# Mutating an antibody Fv against antihemorrhagic factor cHLP-A

The target was the cystatin fetuin-A-type domain of antihemorrhagic factor cHLP-A from Gloydius brevicauda.

Target sequence: RNCPKCPILLPPNDPHVVDSVEYVLNKHNEKLSGHVYEVLEISRGQHKYEPEAFYVEFAIVEVNCTAQEARDGHHQCHPYTAGEDHIAFCRATVFRSHASLEKPKDENFESDCV

Starting Fv, numbered sequentially along each chain: VH: QVQLVQSGAEVKKPGSSVKVSCKASGGIRRYGTIHWVRQAPGQGLEWMGIILPVFGDSYYNQRFKGRVTITADESTSTAYMELSSLRSEDTAVYYCARLKVWVRRKGLRDVWGQGTLVTVSS VL: DIVMTQTPLSLSVTPGQPASISCRSSQSLLSSNGYTDLHWYLQKPGQSPQLLIYEVSNRASGVPDRFSGSGSGTDFTLKISRVEAEDVGVYYCMQAYQWPLTFGQGTKLEIK

Computed backbone of the complex, before any changes:
């Protein structure tokens, strides 16, 4: 049945899904004073309407770099593989007000990482 | 050591349901998503669906027309696949797996359960 | 659904000789951000499938360097430079570009 307002499931490598995940992760990392996280896996993406948004679920893993070291590019950043404390799982809704060329704004997303 | 261990073989009559379990050693969170894939005797692989147990979100291959339900119980570290309204063509080995399909990093490994044979016969 | 077509469906190879398996998708698997979600699996006799190659050309951990993958768009190839007895089994390509995930029909590799 046609439902133009119903969410549409997107593949994890869909460009809007990837952009949304990277945006949320960048915002997550900006708040950290220690080591940062990298995307481990994108597991779900949906295009939502009313309001226009992308819902994403993804896993992140702590790497052995601070934000400064990761931006520097001279460090090899390796993920921690010991213990469950280094992996977190995030879900987020990233709202969009325009076409795919615009970047999301801080006030236009909700996220929960556990 | 990560390991997915499935429940044992089952024989079912047409029209009934089967629920296959998949126990994740070391806690289900470390596996991220769990996929289900089946293989009829002498046939290829068919993807059935996926769940992210941490959030309980799942979705399915529409080819099964709502006959499949995938769930997880974090407290017992177990994922489940239930297939209803069984037919003889549902006879297959059913696998649970952690698939490395969209992983951005080399840290996660592919992990497959040993498979569960489900035989549907009258 | 994306249809994955493998050729040949069966292959008999003398040990030490090369083998080549082709996989064609019914549409391009190249995403606009540069990812190509094409993977190869090996199912040895009596075993569960195991990942061999991911993202066209990357060997999974522990996979010998005699295995290589290549291709783009809709056409992909798995090569084994020198087939060994342990390489027998069924090889599957699989796409993760869009839902549902789909596998090729498999290529059975046997030793002559």
């Amino acid at each position: 049945r046609n439902c133009p307002k119903c969410p549409i499931l997107l593949p994890p490598n869909d460009p809007h899904v990837v952009d949304s995940v990277e945006y949320v992760l960048n915002k997550h990392n900006e708040k950290l004073s220690g080591h940062v996280y990298e995307v481990l896996e994108i597991s779900r993406g949906q295009h939502k309407y009313e309001p226009e948004a992308f819902y994403v679920e993804f896993a992140i893993v702590e790497v052995n770099c601070t934000a400064q070291e990761a931006r520097d590019g001279h460090h090899q950043c390796h993920p921690y593989t010991a213990g469950e404390d280094h992996i977190a799982f995030c879900r987020a809704t990233v709202f969009r007000s325009h076409a795919s060329l615009e970047k999301p704004k801080d006030e236009n997303f909700e996220s929960d990482c556990v | 050591q990560v390991q997915l261990v499935q429940s044992g073989a089952e024989v079912k009559k047409p029209g009934s349901s089967v629920k296959v379990s998949c126990k994740a050693s070391g806690g289900i969170r470390r596996y991220g998503t769990i996929h289900w894939v089946r293989q009829a005797p002498g046939q290829g692989l068919e993807w059935m669906g996926i769940i992210l147990p941490v959030f309980g979100d799942s979705y399915y291959n529409q080819r099964f027309k709502g006959r499949v339900t995938i769930t997880a119980d974090e407290s017992t570290s177990t994922a489940y696949m239930e297939l209803s309204s069984l037919r003889s063509e549902d006879t297959a080995v059913y696998y649970c797996a952690r698939l490395k399909v969209w992983v951005r990093r080399k840290g996660l490994r592919d992990v497959w359960g040993q498979g569960t044979l489900v035989t549907v016969s009258s | 659904d994306i249809v994955m077509t493998q050729t040949p469906l069966s292959l008999s190879v003398t040990p030490g000789q090369p083998a080549s398996i082709s996989c064609r998708s019914s549409q391009s698997l190249l995403s606009s951000n540069g990812y190509t979600d094409l993977h190869w699996y090996l199912q040895k006799p009596g075993q569960s499938p195991q990942l061999l190659i991911y993202e066209v050309s990357n060997r999974a951990s522990g996979v010998p360097d005699r295995f290589s993958g290549s291709g783009s768009g809709t056409d992909f190839t798995l090569k084994i430079s020198r087939v060994e007895a342990e390489d027998v089994g069924v090889y599957y390509c699989m796409q993760a570009y869009q839902w549902p995930l789909t596998f090729g029909q498999g290529t059975k590799l046997e030793i002559k």

All structures and effects described here came from computational prediction, not measurement.

## Trial 1: VH F55->Y + R98->K + L108->Y

Predicted affinity decreased sharply. VH F55 had nestled against target E57, F89, C90, R91 and V114, VH R98 had formed a salt bridge with target E41, and VH L108 had touched target L40. The mutant could not be placed reliably, so the cause stayed unclear, although an added hydroxyl may have suited the surroundings of VH 55 poorly.

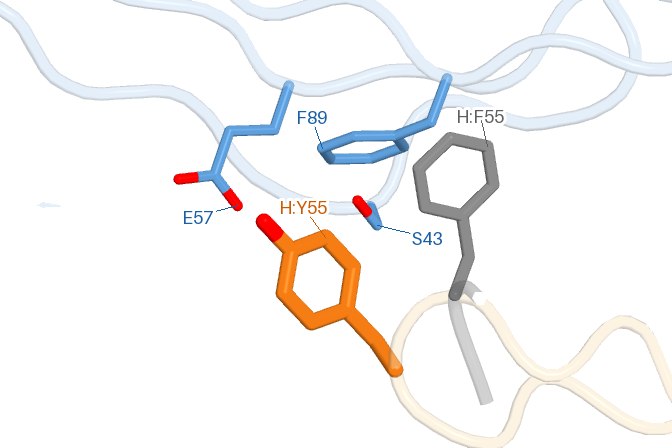
VH F55->Y near target S43, E57 and F89, with the old binder overlaid on the new pose (old side chain gray, new orange, target blue). Each close-up shows one of several predicted models, with close polar atoms joined by dashes; the description keeps to bonds found in a majority of the models.

## Trial 2: VH R30->N + L52->V + R105->F

This set lowered predicted affinity. VH F105 gave up the arginine's salt bridge to target E38 and lay along target V39 through I42 instead. The shorter VH V52 lost its packing against target F89, while VH N30 met target G83. Neighboring CDR-H3 contacts also changed, suggesting that the ring had shifted the loop.

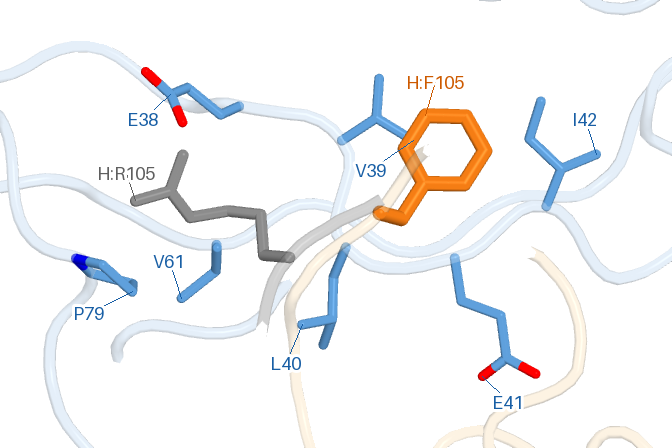
VH R105->F beside target E38 through I42 and P79.

## Trial 3: VH V103->T + VL Y35->N

A large decrease in predicted affinity followed. VH V103 had rested against target L40 and E41, whereas threonine hydrogen-bonded to the L40 backbone. VL N35 still reached target N13. A polar group may have been a poor substitute beside leucine, but contacts shifted elsewhere too.

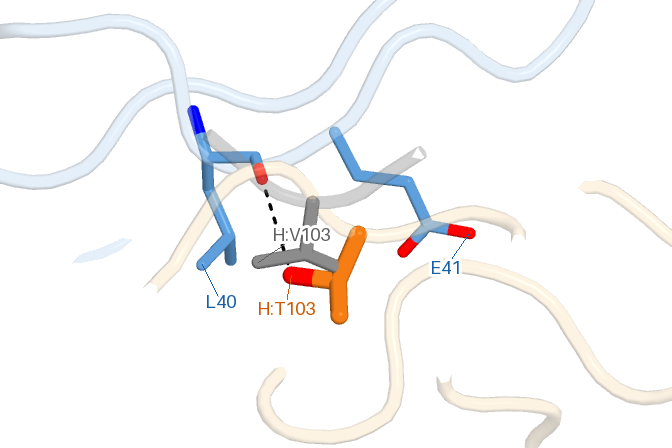
VH V103->T with target L40 and E41.

## Trial 4: VH D57->S + VL S32->G + VL Y35->N

Predicted affinity hardly moved. VH S57 replaced a like-charge pairing with target E57 by a hydrogen bond, while neither new VL residue held a steady contact. Relief from repulsion may have been offset by losses such as the VL Y35 packing against target N13.

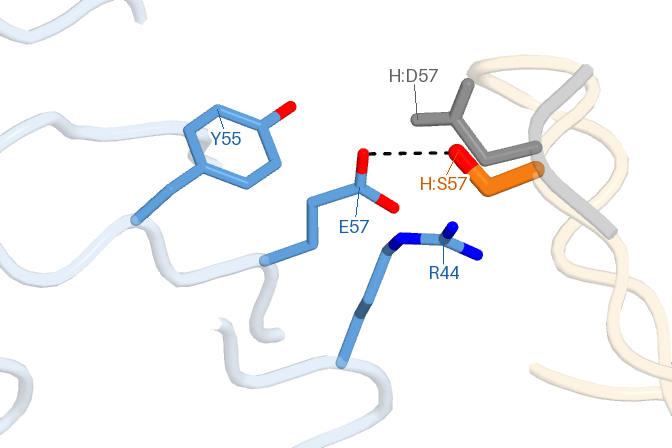
VH D57->S with target R44, Y55 and E57.

## Trial 5: VH F55->E + VH Y59->Q + VL E55->F

Predicted affinity fell steeply, and no dependable binding pose emerged. The mutations removed the well-packed VH F55 ring and the VH Y59 ring beside target L9; VL E55 had made no steady contact. Putting a carboxylate near target E57 and F89 was a plausible cause, though it was not tested alone.

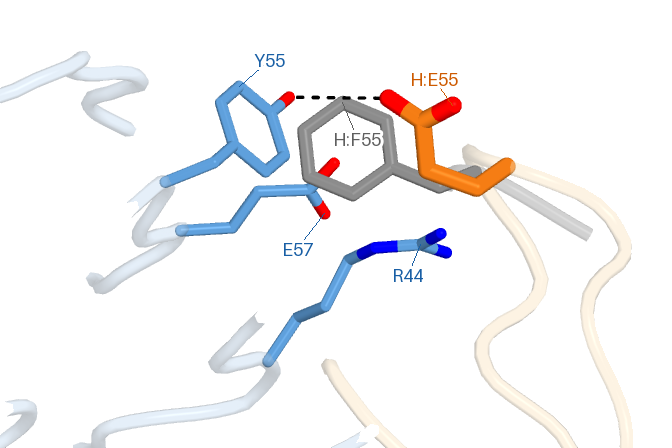
VH F55->E near target R44, Y55 and E57, with the old binder overlaid on the new pose.

## Trial 6: VH D57->T + VL N33->Y + VL Y97->F

Predicted affinity increased, and this variant replaced the starting Fv as the current lead. Uncharged VH T57 both hydrogen-bonded to and packed against target E57. Where VL N33 had only grazed the target helix, tyrosine reached target P15 and V18 and hydrogen-bonded to D19. Either change could have helped. VL 97 remained marginal beside target P11.

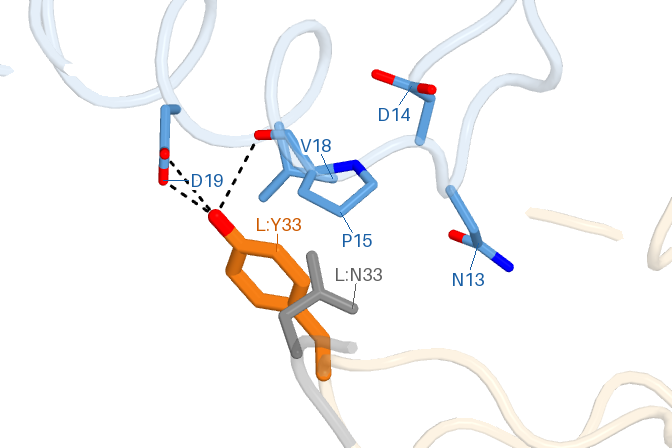
VL N33->Y with target N13, D14, P15, V18 and D19.

## Trial 7: VH V54->W + VL S31->Q

The pair caused a large drop in predicted affinity. VH V54 had sat against target F89, while VL S31 had only brushed target N13. Tryptophan may have been too bulky, but without a trustworthy pose this remained a guess.

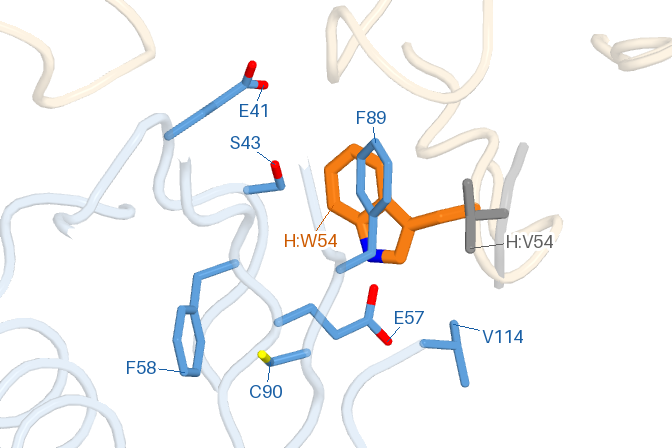
VH V54->W among target E41, S43, E57, F89 and V114.

## Trial 8: VH L52->V + T57->S + R105->L

Predicted affinity stayed level with the current lead. VH L105 lost the salt bridge to target E38 but still packed against target L40 and P79, suggesting that the charge was dispensable. VH S57 kept the hydrogen bond to target E57. VH V52 was tolerated here, making it a less likely explanation for trial 2.

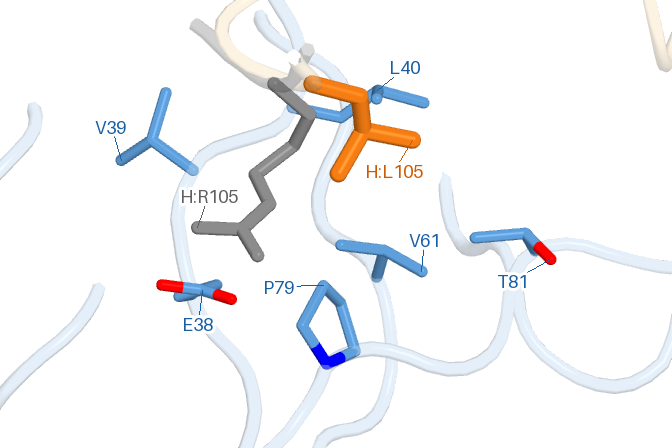
VH R105->L with target E38, L40 and P79.

## Trial 9: VH R30->Y + Y59->L

An increase in predicted affinity made this the current lead. VH Y30 lay against target E84, where arginine had touched G83. VH L59 kept the contact with target L9, a reasonable pairing of two aliphatic side chains. These modest contact changes did not clearly explain the gain.

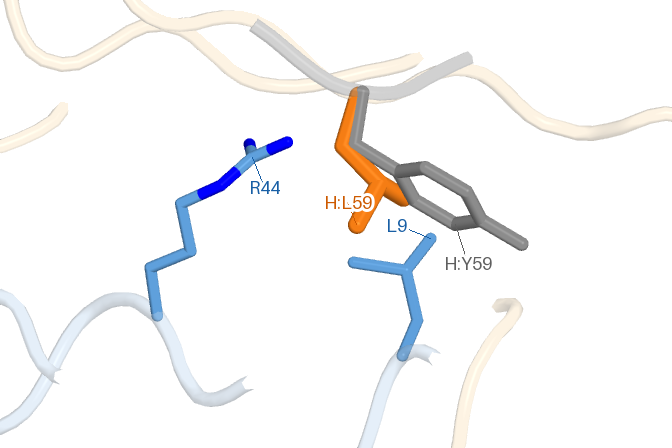
VH Y59->L with target L9 and R44.

## Trial 10: VH Y31->F + G32->L + R105->I

Predicted affinity was essentially unchanged, so the current lead stayed. VH L32 added packing against target L40, E41 and F89, VH I105 preserved contact with target L40 and P79, and VH 31 made no steady contact in either form. Meanwhile, VL Y33 lost its hydrogen bond to target D19, possibly offsetting the new packing.

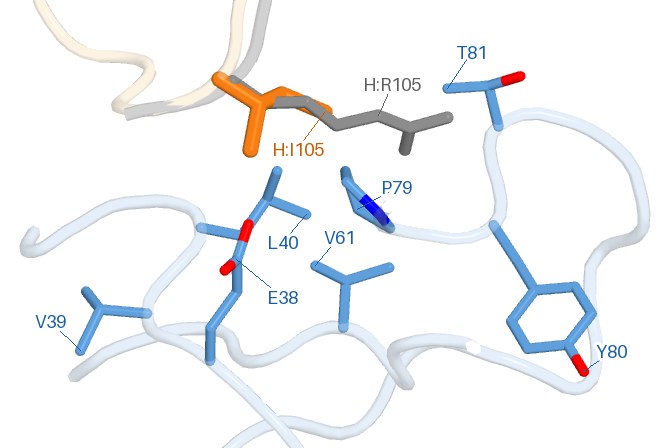
VH R105->I with target E38, L40, V61 and P79.

## Trial 11: VH Y30->R + VH T57->S + VL Y33->N

These mutations left predicted affinity about the same and were not kept. VH R30 still touched target E84, and VH S57 still bonded to target E57. VL N33 traded the helix contacts for a hydrogen bond to the target N13 backbone. Both tyrosines therefore looked dispensable, pointing indirectly to VH L59 and a neutral VH 57 as sources of the earlier gains.

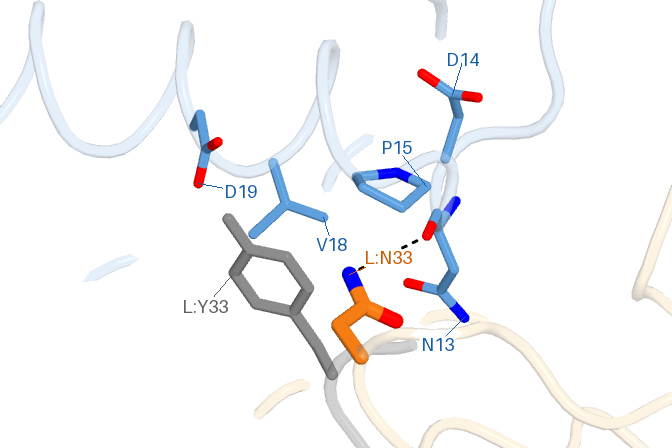
VL Y33->N with target N13, P15, V18 and D19.

## Trial 12: VH G32->L + K100->L + R105->I

Predicted affinity rose, and all three mutations entered the current lead. VH L32 again reached target L40, E41 and F89, where glycine had offered almost nothing, and VH I105 covered target L40 and P79. VH L100 only skimmed target E41, while the lysine had held no steady contact.

Compared with trial 10, this variant kept VH Y31 and added VH L100. One or both differences presumably mattered, although direct contacts did not show how.

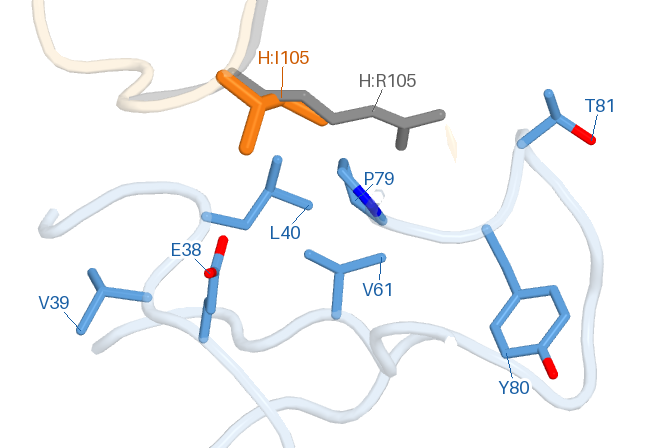
VH R105->I beside target V39, L40, P79 and T81.

## Trial 13: VH R29->A + VH Y30->N + VL S32->W

Predicted affinity decreased greatly. VH R29 had hydrogen-bonded to the target I87 backbone and leaned on F89, and VH Y30 had touched target E84. Neither replacement held a contact. VL W32 gained packing against target P15, but VH L32 and F55 each lost a partner while VH I28 gained several, suggesting that the interface had rearranged.

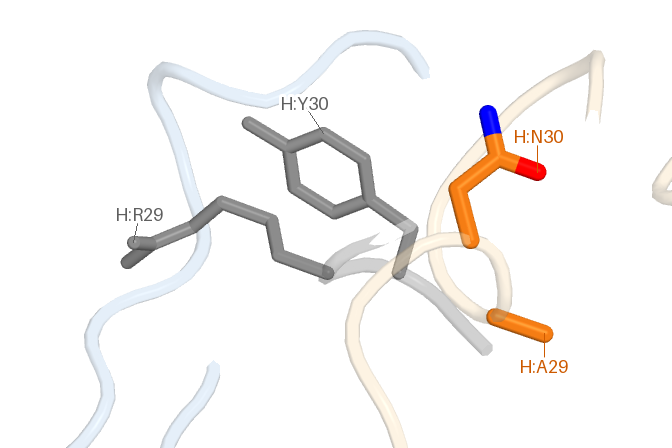
VH R29->A + Y30->N, with the old binder overlaid on the new pose and no target residue near enough to draw.

## Trial 14: VH Y30->R + VH S58->T + VL S32->G

There was no appreciable change in predicted affinity, and the current lead stood. VH T58 retained the hydrogen bond to target R44, as expected for a backbone interaction. VH R30 only grazed target G83 and E84, and VL G32 lost a faint contact with target P15. Tolerance at VH 30 hinted that losing its tyrosine did not alone explain trial 13.

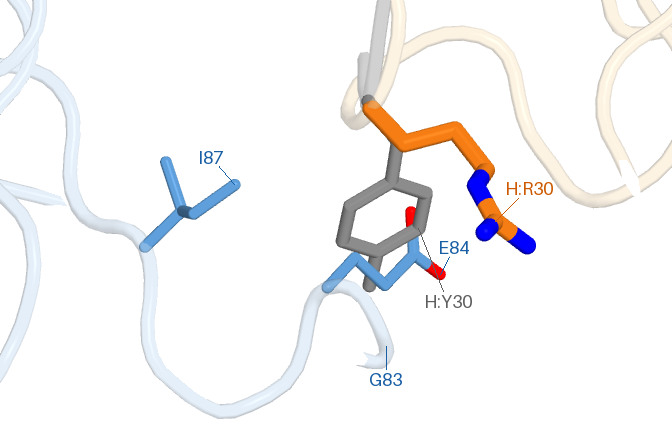
VH Y30->R with target G83, E84 and I87.

## The final design and what the predictions favored

The best design came from trial 12, with a confidently modelled interface and far higher predicted affinity than the start. It carried VH R30->Y + G32->L + D57->T + Y59->L + K100->L + R105->I and VL N33->Y + Y97->F.

Final sequence: VH: QVQLVQSGAEVKKPGSSVKVSCKASGGIRYYLTIHWVRQAPGQGLEWMGIILPVFGTSLYNQRFKGRVTITADESTSTAYMELSSLRSEDTAVYYCARLLVWVRIKGLRDVWGQGTLVTVSS VL: DIVMTQTPLSLSVTPGQPASISCRSSQSLLSSYGYTDLHWYLQKPGQSPQLLIYEVSNRASGVPDRFSGSGSGTDFTLKISRVEAEDVGVYYCMQAFQWPLTFGQGTKLEIK

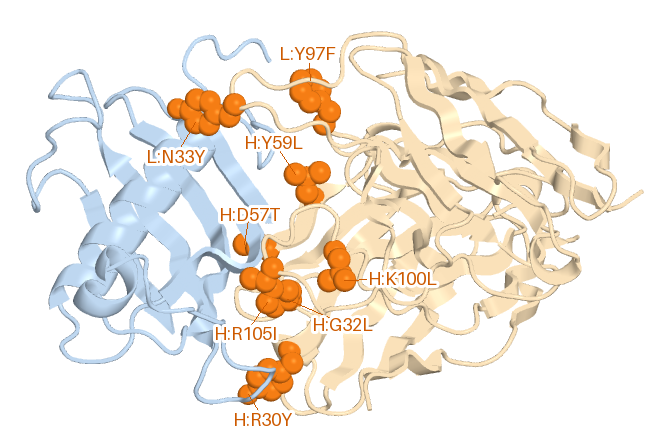
The final complex, with the target pale blue, the binder pale orange and mutated side chains as orange spheres.

The predictions favored hydrophobic coverage of two target patches: F89, met by VH L32, L52, V54, F55 and the long side chain of R29, and L40/P79, met by an aliphatic VH 105. They also favored a small, neutral hydrogen-bonding residue at VH 57 opposite target E57, and leucine at VH 59 against target L9. VH V103 and R104 held the strand around target L40, while VH W102 and VL Y35, D37 and W99 covered the target loop from L9 to N13.

Changes to avoid, each seen only in combination, were added polarity at VH 55 or 103, large rings at VH 54, VH 105 or VL 32, and truncation of VH R29.